The target was a DUF503 domain-containing protein from Saccharospirillaceae.

Target sequence: MTLHIRLIELERYLPDVSNDADLQRAFGPLKRYCREQANRALTLAPFSDTDRGEAALVIIGTDKGQIETEVRALEEWMEANLPGQMLRLEANWL

Starting minibinder sequence: MSEELLEEVKELADELRGMTIEELEKKAEESIEDPDKGVEHFEKTAEELKEKGEDLALRFFIKAYIILQFIKNN

Predicted starting complex, target first:
């Protein structure tokens, strides 16, 4: 069994975020998405007194193709379910 | 992140692949210095997985946590 680890780093434009509580709330749907399966984990960069939020996400599995499909679906899902707009998304195999 | 940090993260990931559950737990404990909500979520999730006996999922979660804590701290 080969273990594949995908690291996703993202930055979103979040014009209505002015403190850490707002930032946590803006990423709420993504936090819930990651809690639905134990092979996903998420961390948010602390509020930086800007209109931007950064997050890092790890997805672990045994099938690279399934992981890549999931990341593409997640990217589309985030545009429908998170506020603001994606500024950057970078993905790397670890 | 920089190419140098990414290489460090890849090296960490390779190291974690070779660890036993006991080694992973010890390394996760060494990473717990941050009082933010991420630590609380980790402990709750890990306990739930232990209670359900989901050993593979637990190993995946601990590895993911260690990687993310490393990135957060660098």
């Amino acid at each position: 069994m080969t273990l594949h680890i995908r690291l996703i780093e993202l930055e979103r434009y979040l014009p209505d975020v002015s403190n850490d509580a707002d930032l946590q709330r803006a990423f709420g749907p993504l936090k819930r998405y990651c809690r639905e399966q134990a092979n996903r984990a998420l961390t948010l960069a602390p509020f930086s007194d800007t209109d931007r939020g950064e997050a890092a996400l790890v997805i672990i599995g045994t099938d690279k193709g399934q992981i890549e499909t999931e990341v593409r679906a997640l990217e589309e899902w985030m545009e429908a379910n998170l506020p603001g707009q994606m500024l950057r998304l970078e993905a790397n195999w670890l | 992140m920089s190419e140098e940090l990414l290489e460090e993260v890849k090296e960490l990931a390779d190291e974690l692949r070779g660890m036993t559950i006991e080694e992973l737990e010890k390394k996760a404990e060494e990473s717990i210095e941050d009082p933010d909500k991420g630590v609380e979520h980790f402990e709750k999730t890990a306990e739930e997985l232990k209670e359900k006996g989901e050993d593979l999922a637990l190993r995946f979660f601990i590895k993911a946590y260690i990687i993310l804590q490393f990135i957060k701290n660098n």

All structures and binding outcomes described here were computed, and none was measured.

## Variant 1: F60→V and L68→Y

For F60→V with L68→Y, the model expected binding to fall far below that of the starting design, which remained the lead. Both positions lie in binder helix 4, where F60 had rested against target L3 and I60, and L68 against target A41, L42, T43, A56 and V58. The variant could not be placed reliably. Valine may have left a gap, or tyrosine may have crowded the target's strands, but the effects were not separated.

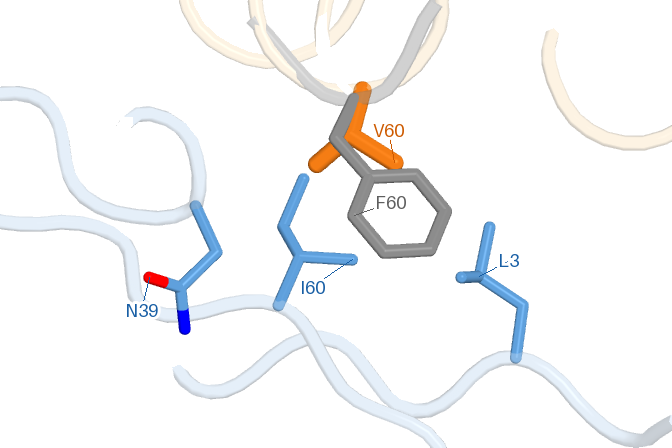
F60→V overlaid on the earlier pose, with the old side chain in gray, the new one in orange, and target L3, N39 and I60 in blue. In every panel, a dashed line is a polar contact in that particular model; the description keeps to bonds found in a majority of the models.

## Variant 2: G38→D

Under G38→D, the interface was predicted to become stronger, and this variant became the current lead. The glycine in binder helix 3 had made no consistent contact, whereas aspartate formed a salt bridge with target R35. That charge pairing probably explains the gain, although binder L56 also came into contact with target M1, and binder F61 with target A38.

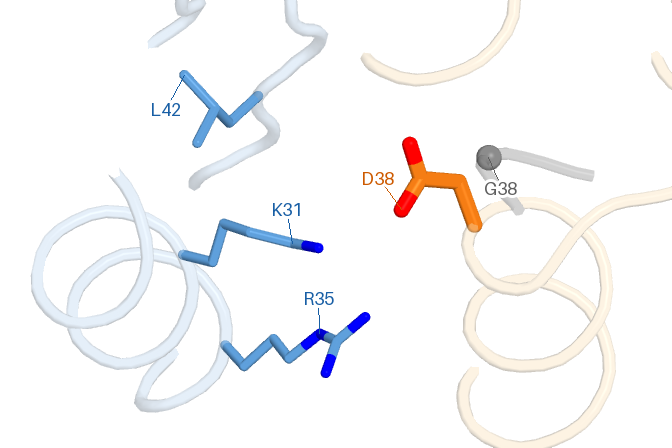
G38→D with target K31, R35 and L42.

## Variant 3: R17→F

With R17→F in place, the modelled binder appeared to fall far short of the current lead, so R17 stayed. This helix 1 arginine had donated a hydrogen bond to the backbone of L94, the target's last residue. Phenylalanine's side chain cannot make that bond, which may be why no dependable binding arrangement emerged.

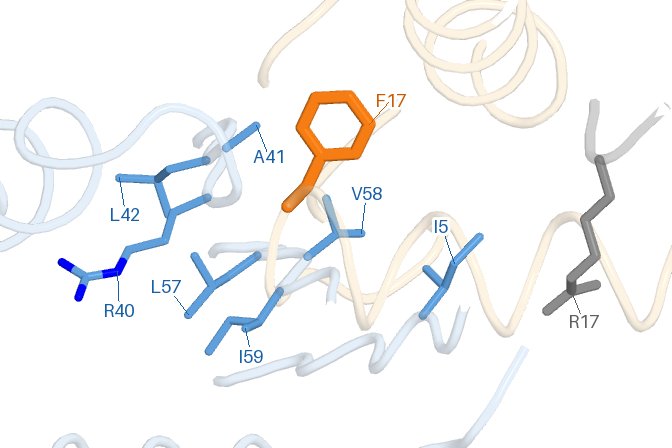
R17→F overlaid on the earlier pose, with target residues including I5, A41 and V58.

## Variant 4: V9→Y and A64→I

Against the target, the variant with V9→Y and A64→I performed far worse in prediction than the current lead and was dropped. Binder V9 had touched target L94, and binder A64 had sat against target V58. Both substitutions added bulk where the chains already met, so crowding is plausible, but the new complex was too uncertain to show it at either site.

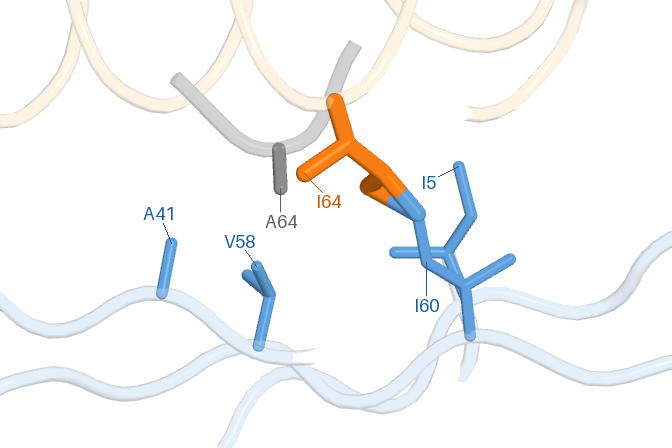
A64→I with target I5, A41, V58 and I60.

## Variant 5: M1→N and D14→Y

For M1→N with D14→Y, the model expected binding to drop sharply, and the lead was unchanged. Binder M1 had lain against target E9 and made a backbone hydrogen bond to it, while D14 in binder helix 1 had no regular partner. The variant had no trustworthy placement, so the loss could not be assigned to either substitution.

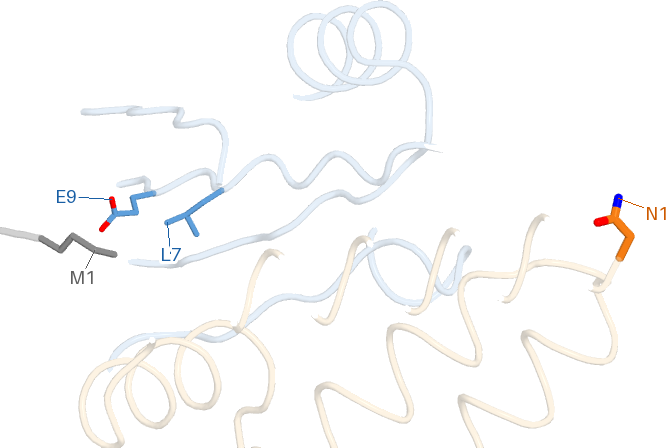
M1→N overlaid on the earlier pose, with target L7 and E9.

## Variant 6: K37→D and F60→M

Under K37→D and F60→M, the computed interface became stronger, and both were carried forward. K37 in binder helix 3 had only grazed target R35, a like charge, whereas aspartate formed salt bridges with target K31 and R35. Methionine kept the phenylalanine's partners, target L3, N39 and I60, and binder L56 replaced binder K63 against target L3. The charge reversal offers the clearest rationale, though neither substitution was tested alone.

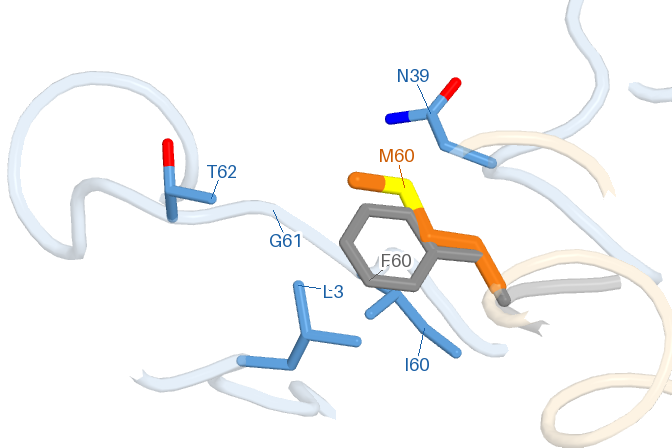
F60→M with target L3, N39, I60, G61 and T62.

## Variant 7: M60→Q

With M60→Q in place, the binder was predicted to underperform the current lead, which kept its methionine. Glutamine still reached target L3 and I60 but lost target N39. The two side chains are similar in length, suggesting that a polar amide suited this largely nonpolar patch less well than a thioether.

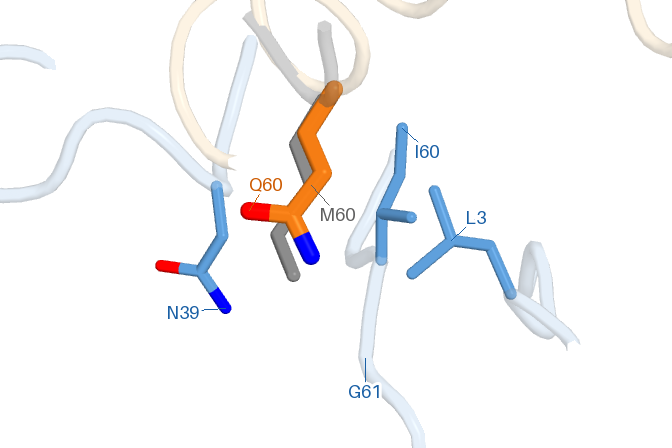
M60→Q with target L3, N39, I60 and G61.

## Variant 8: H41→S

The H41→S variant fared far worse than the current lead in the model and was set aside. H41 in binder helix 3 had leaned on target R35, and the shorter serine made no lasting contact. Binder D37 also lost its salt bridges to target K31 and R35. The histidine may therefore have supported the neighbouring charge pairs as well as supplying its own contact.

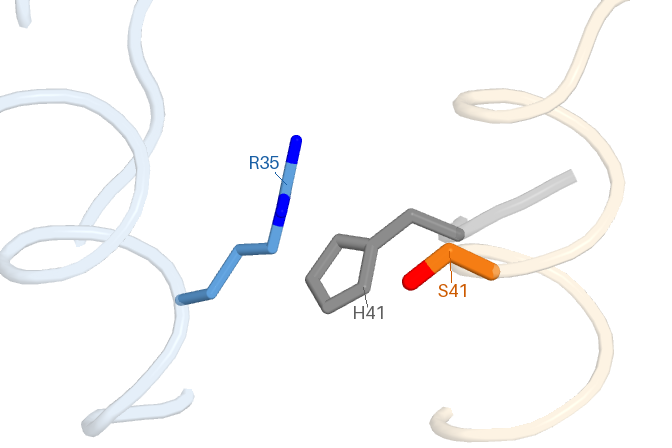
H41→S with target R35.

## Variant 9: R17→V and K72→L

For R17→V with K72→L, the model expected a steep fall in binding, and neither was kept. Valine could not supply the arginine's hydrogen bond to the target L94 backbone, while K72 in binder helix 4 had only brushed target T43. Position 17 seemed the likelier cause given variant 3, but no reliable complex was available to check.

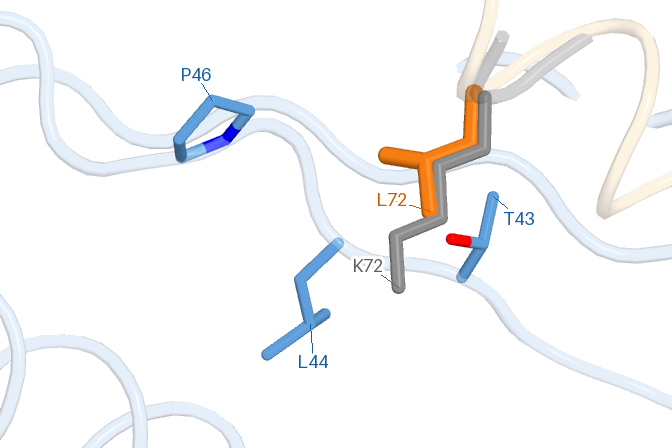
K72→L with target T43, L44 and P46.

## Variant 10: M1→N and K72→H

Under M1→N and K72→H, the interface was predicted to weaken, so the lead stood. Asparagine gave up the methionine's packing and backbone hydrogen bond with target E9. Histidine did more than the lysine had, touching target T43 and P46 and hydrogen bonding to T43 and the L44 backbone. The loss at the binder's N-terminus may have outweighed those gains, but the effect of K72→H alone remained unknown.

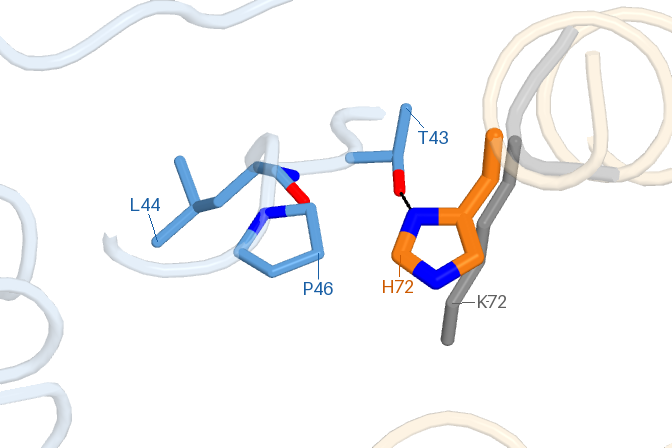
K72→H with target T43, L44 and P46.

## Variant 11: R17→V

With R17→V alone, the modelled binder appeared to trail the current lead by a wide margin, and arginine was retained. Valine found no stable partner, the hydrogen bond to target L94 disappeared, and binder A13 lost contact with L94 too. This isolated a large cost at position 17, suggesting that the long, charged donor helped hold helix 1 against the target's C-terminus.

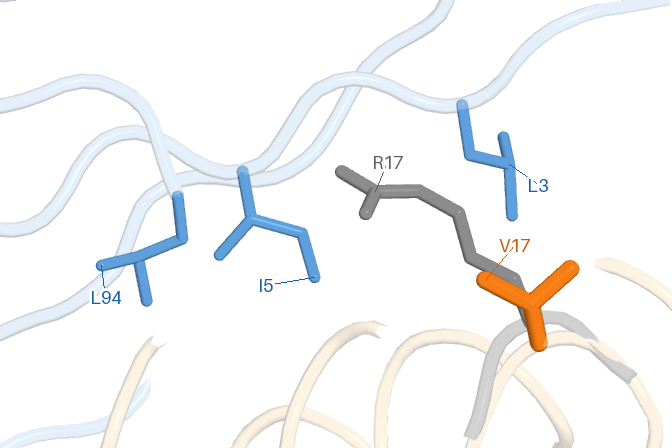
R17→V with target L3, I5 and L94.

## Variant 12: K10→Y

Against the target, the K10→Y variant was predicted to perform far worse than the current lead and was not taken forward. The lysine in binder helix 1 had rested on target L94, and tyrosine did the same. The contacts did not explain the loss.

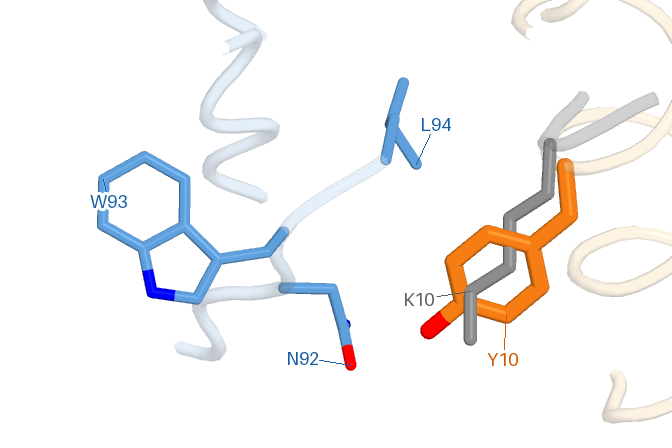
K10→Y with target N92, W93 and L94.

## Variant 13: F61→H

For F61→H, the model expected binding to rise, making this the current lead. F61 in binder helix 4 had lain against A38 in a target loop. Histidine preserved that contact and added a hydrogen bond to the A38 backbone. The benefit probably came from keeping a flat ring while giving a backbone polar group a partner.

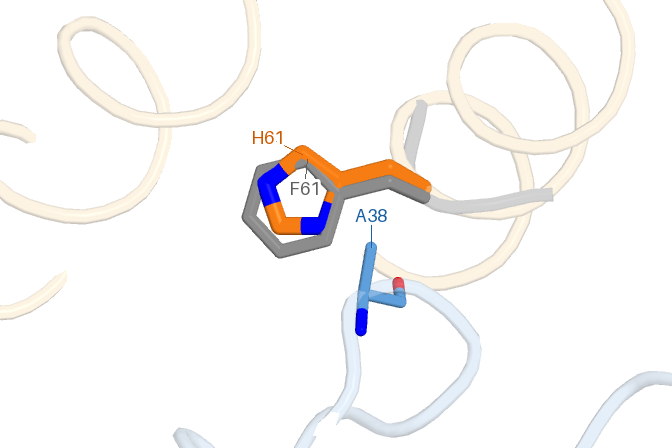
F61→H with target A38.

## Variant 14: A13→Q and R17→L

Under A13→Q and R17→L, the computed interface became much weaker, and both were discarded. Binder position 13 shifted its contact from target L94 to I5, leucine lost the arginine's hydrogen bond without finding a partner, and binder A64 parted from target V58. The result matched the other replacements of R17, although glutamine may have contributed.

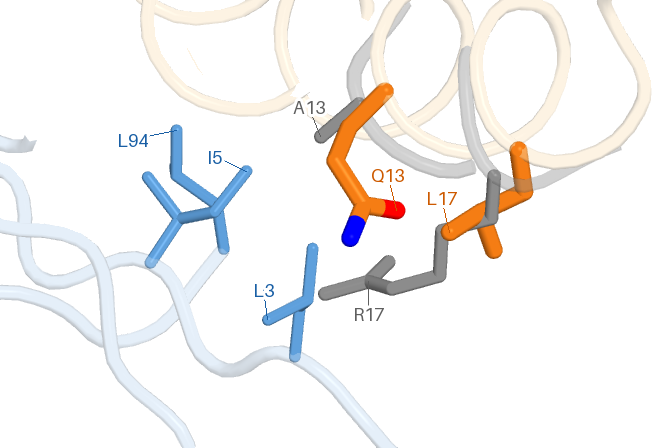
A13→Q and R17→L with target L3, I5 and L94.

## Variant 15: A13→K and L56→I

With A13→K and L56→I in place, the binder was predicted to bind less well than the current lead, which was retained. Lysine kept the alanine's contact with target L94, reached target I5 and hydrogen bonded to the L94 backbone, but binder R17 lost its own bond there. The two donors may have competed. In helix 4, isoleucine kept the leucine's contact with target M1 but lost target L3, and binder A64 left target V58, so either substitution could have carried the cost.

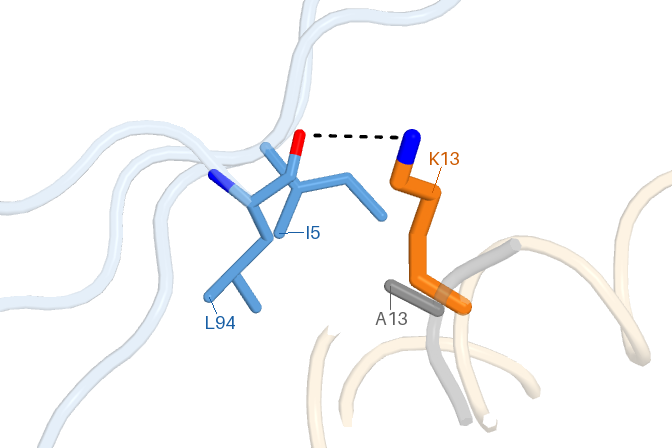
A13→K with target I5 and L94.

## Variant 16: Y65→F and L68→I

Against the target, the variant with Y65→F and L68→I performed better in prediction than the current lead and replaced it. Phenylalanine, like tyrosine, only skimmed target A41, and isoleucine kept the leucine's partners, target A41, L42, T43, A56, L57 and V58. Elsewhere on helix 4, binder A64 moved from target V58 to I60, binder I67 gained target V58, and binder K72 settled against target T43. A subtle reseating of the helix may explain the gain, which could be credited only to the pair.

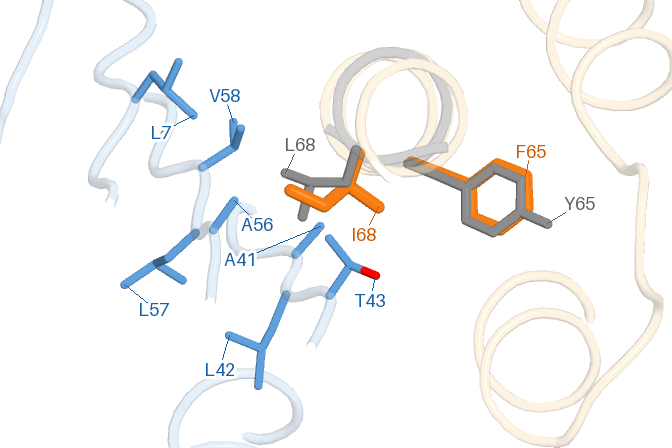
L68→I and Y65→F with target L7, A41, L42, T43, A56, L57 and V58.

## Variant 17: L6→N and A13→W

For L6→N with A13→W, the model expected binding to hold about level, and the lead did not change. Binder L6 had touched target N92, whereas asparagine scarcely reached target L94. Tryptophan extended the alanine's L94 contact across target L3, H4, I5 and I60. Meanwhile, binder R17 lost its hydrogen bond, binder I67 lost target V58, and binder M1 shifted its packing from target E9 to L7. The broad aromatic contact may have offset those losses.

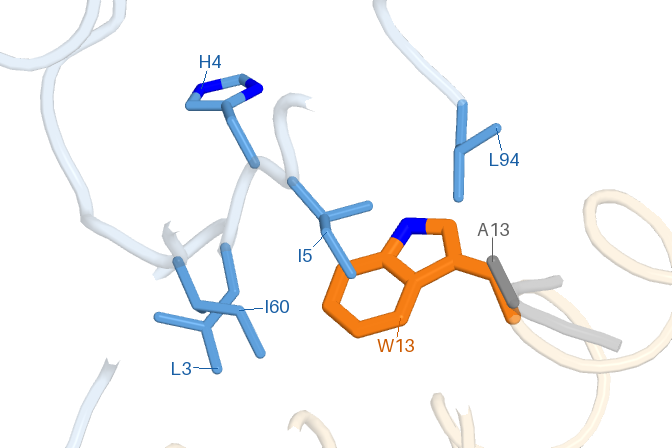
A13→W with target L3, H4, I5, I60 and L94.

## The final design

Variant 16 was the best overall and was predicted to bind far better than the starting design. It carried K37→D, G38→D, F60→M, F61→H, Y65→F and L68→I.

Final sequence: MSEELLEEVKELADELRGMTIEELEKKAEESIEDPDDDVEHFEKTAEELKEKGEDLALRMHIKAFIIIQFIKNN

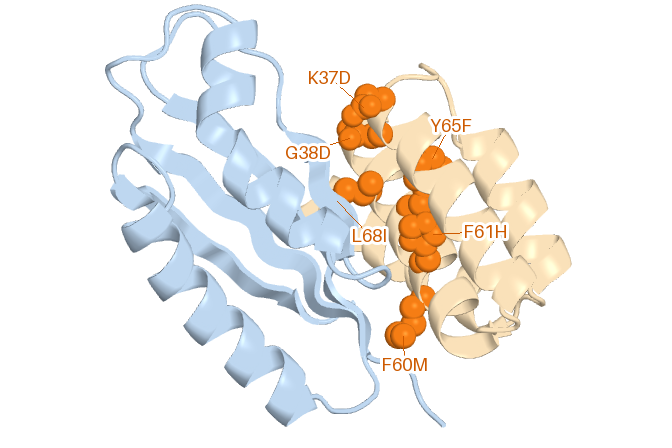
The final complex, with the target in pale blue, the binder in pale orange, and side chains that differ from the start as orange spheres.

## What the target wants from a binder

The predictions favored a mostly nonpolar face on binder helix 4, with L56, M60, A64, I67, I68 and I71 covering the target's strands and adjoining loops. At position 61 they preferred histidine, a ring able to hydrogen bond to the target A38 backbone.

On helix 3, they favored acidic side chains at 37 and 38, with H41 alongside, all meeting target R35. Of the two aspartates, only D38 was tested alone, and the bridge from D37 to target K31 was absent from the final complex. On helix 1, they favored keeping R17 and K10 against target L94.

The substitutions to avoid, on the computed evidence, were nonpolar residues at binder position 17, tyrosine at 10, serine at 41 and glutamine at 60. Paired variants gave less specific warnings against asparagine at 1, extra bulk at 9 and 64, and valine at 60 with tyrosine at 68. Every variant with a larger residue at 13 also lacked the R17 hydrogen bond, and none was predicted to improve on the lead.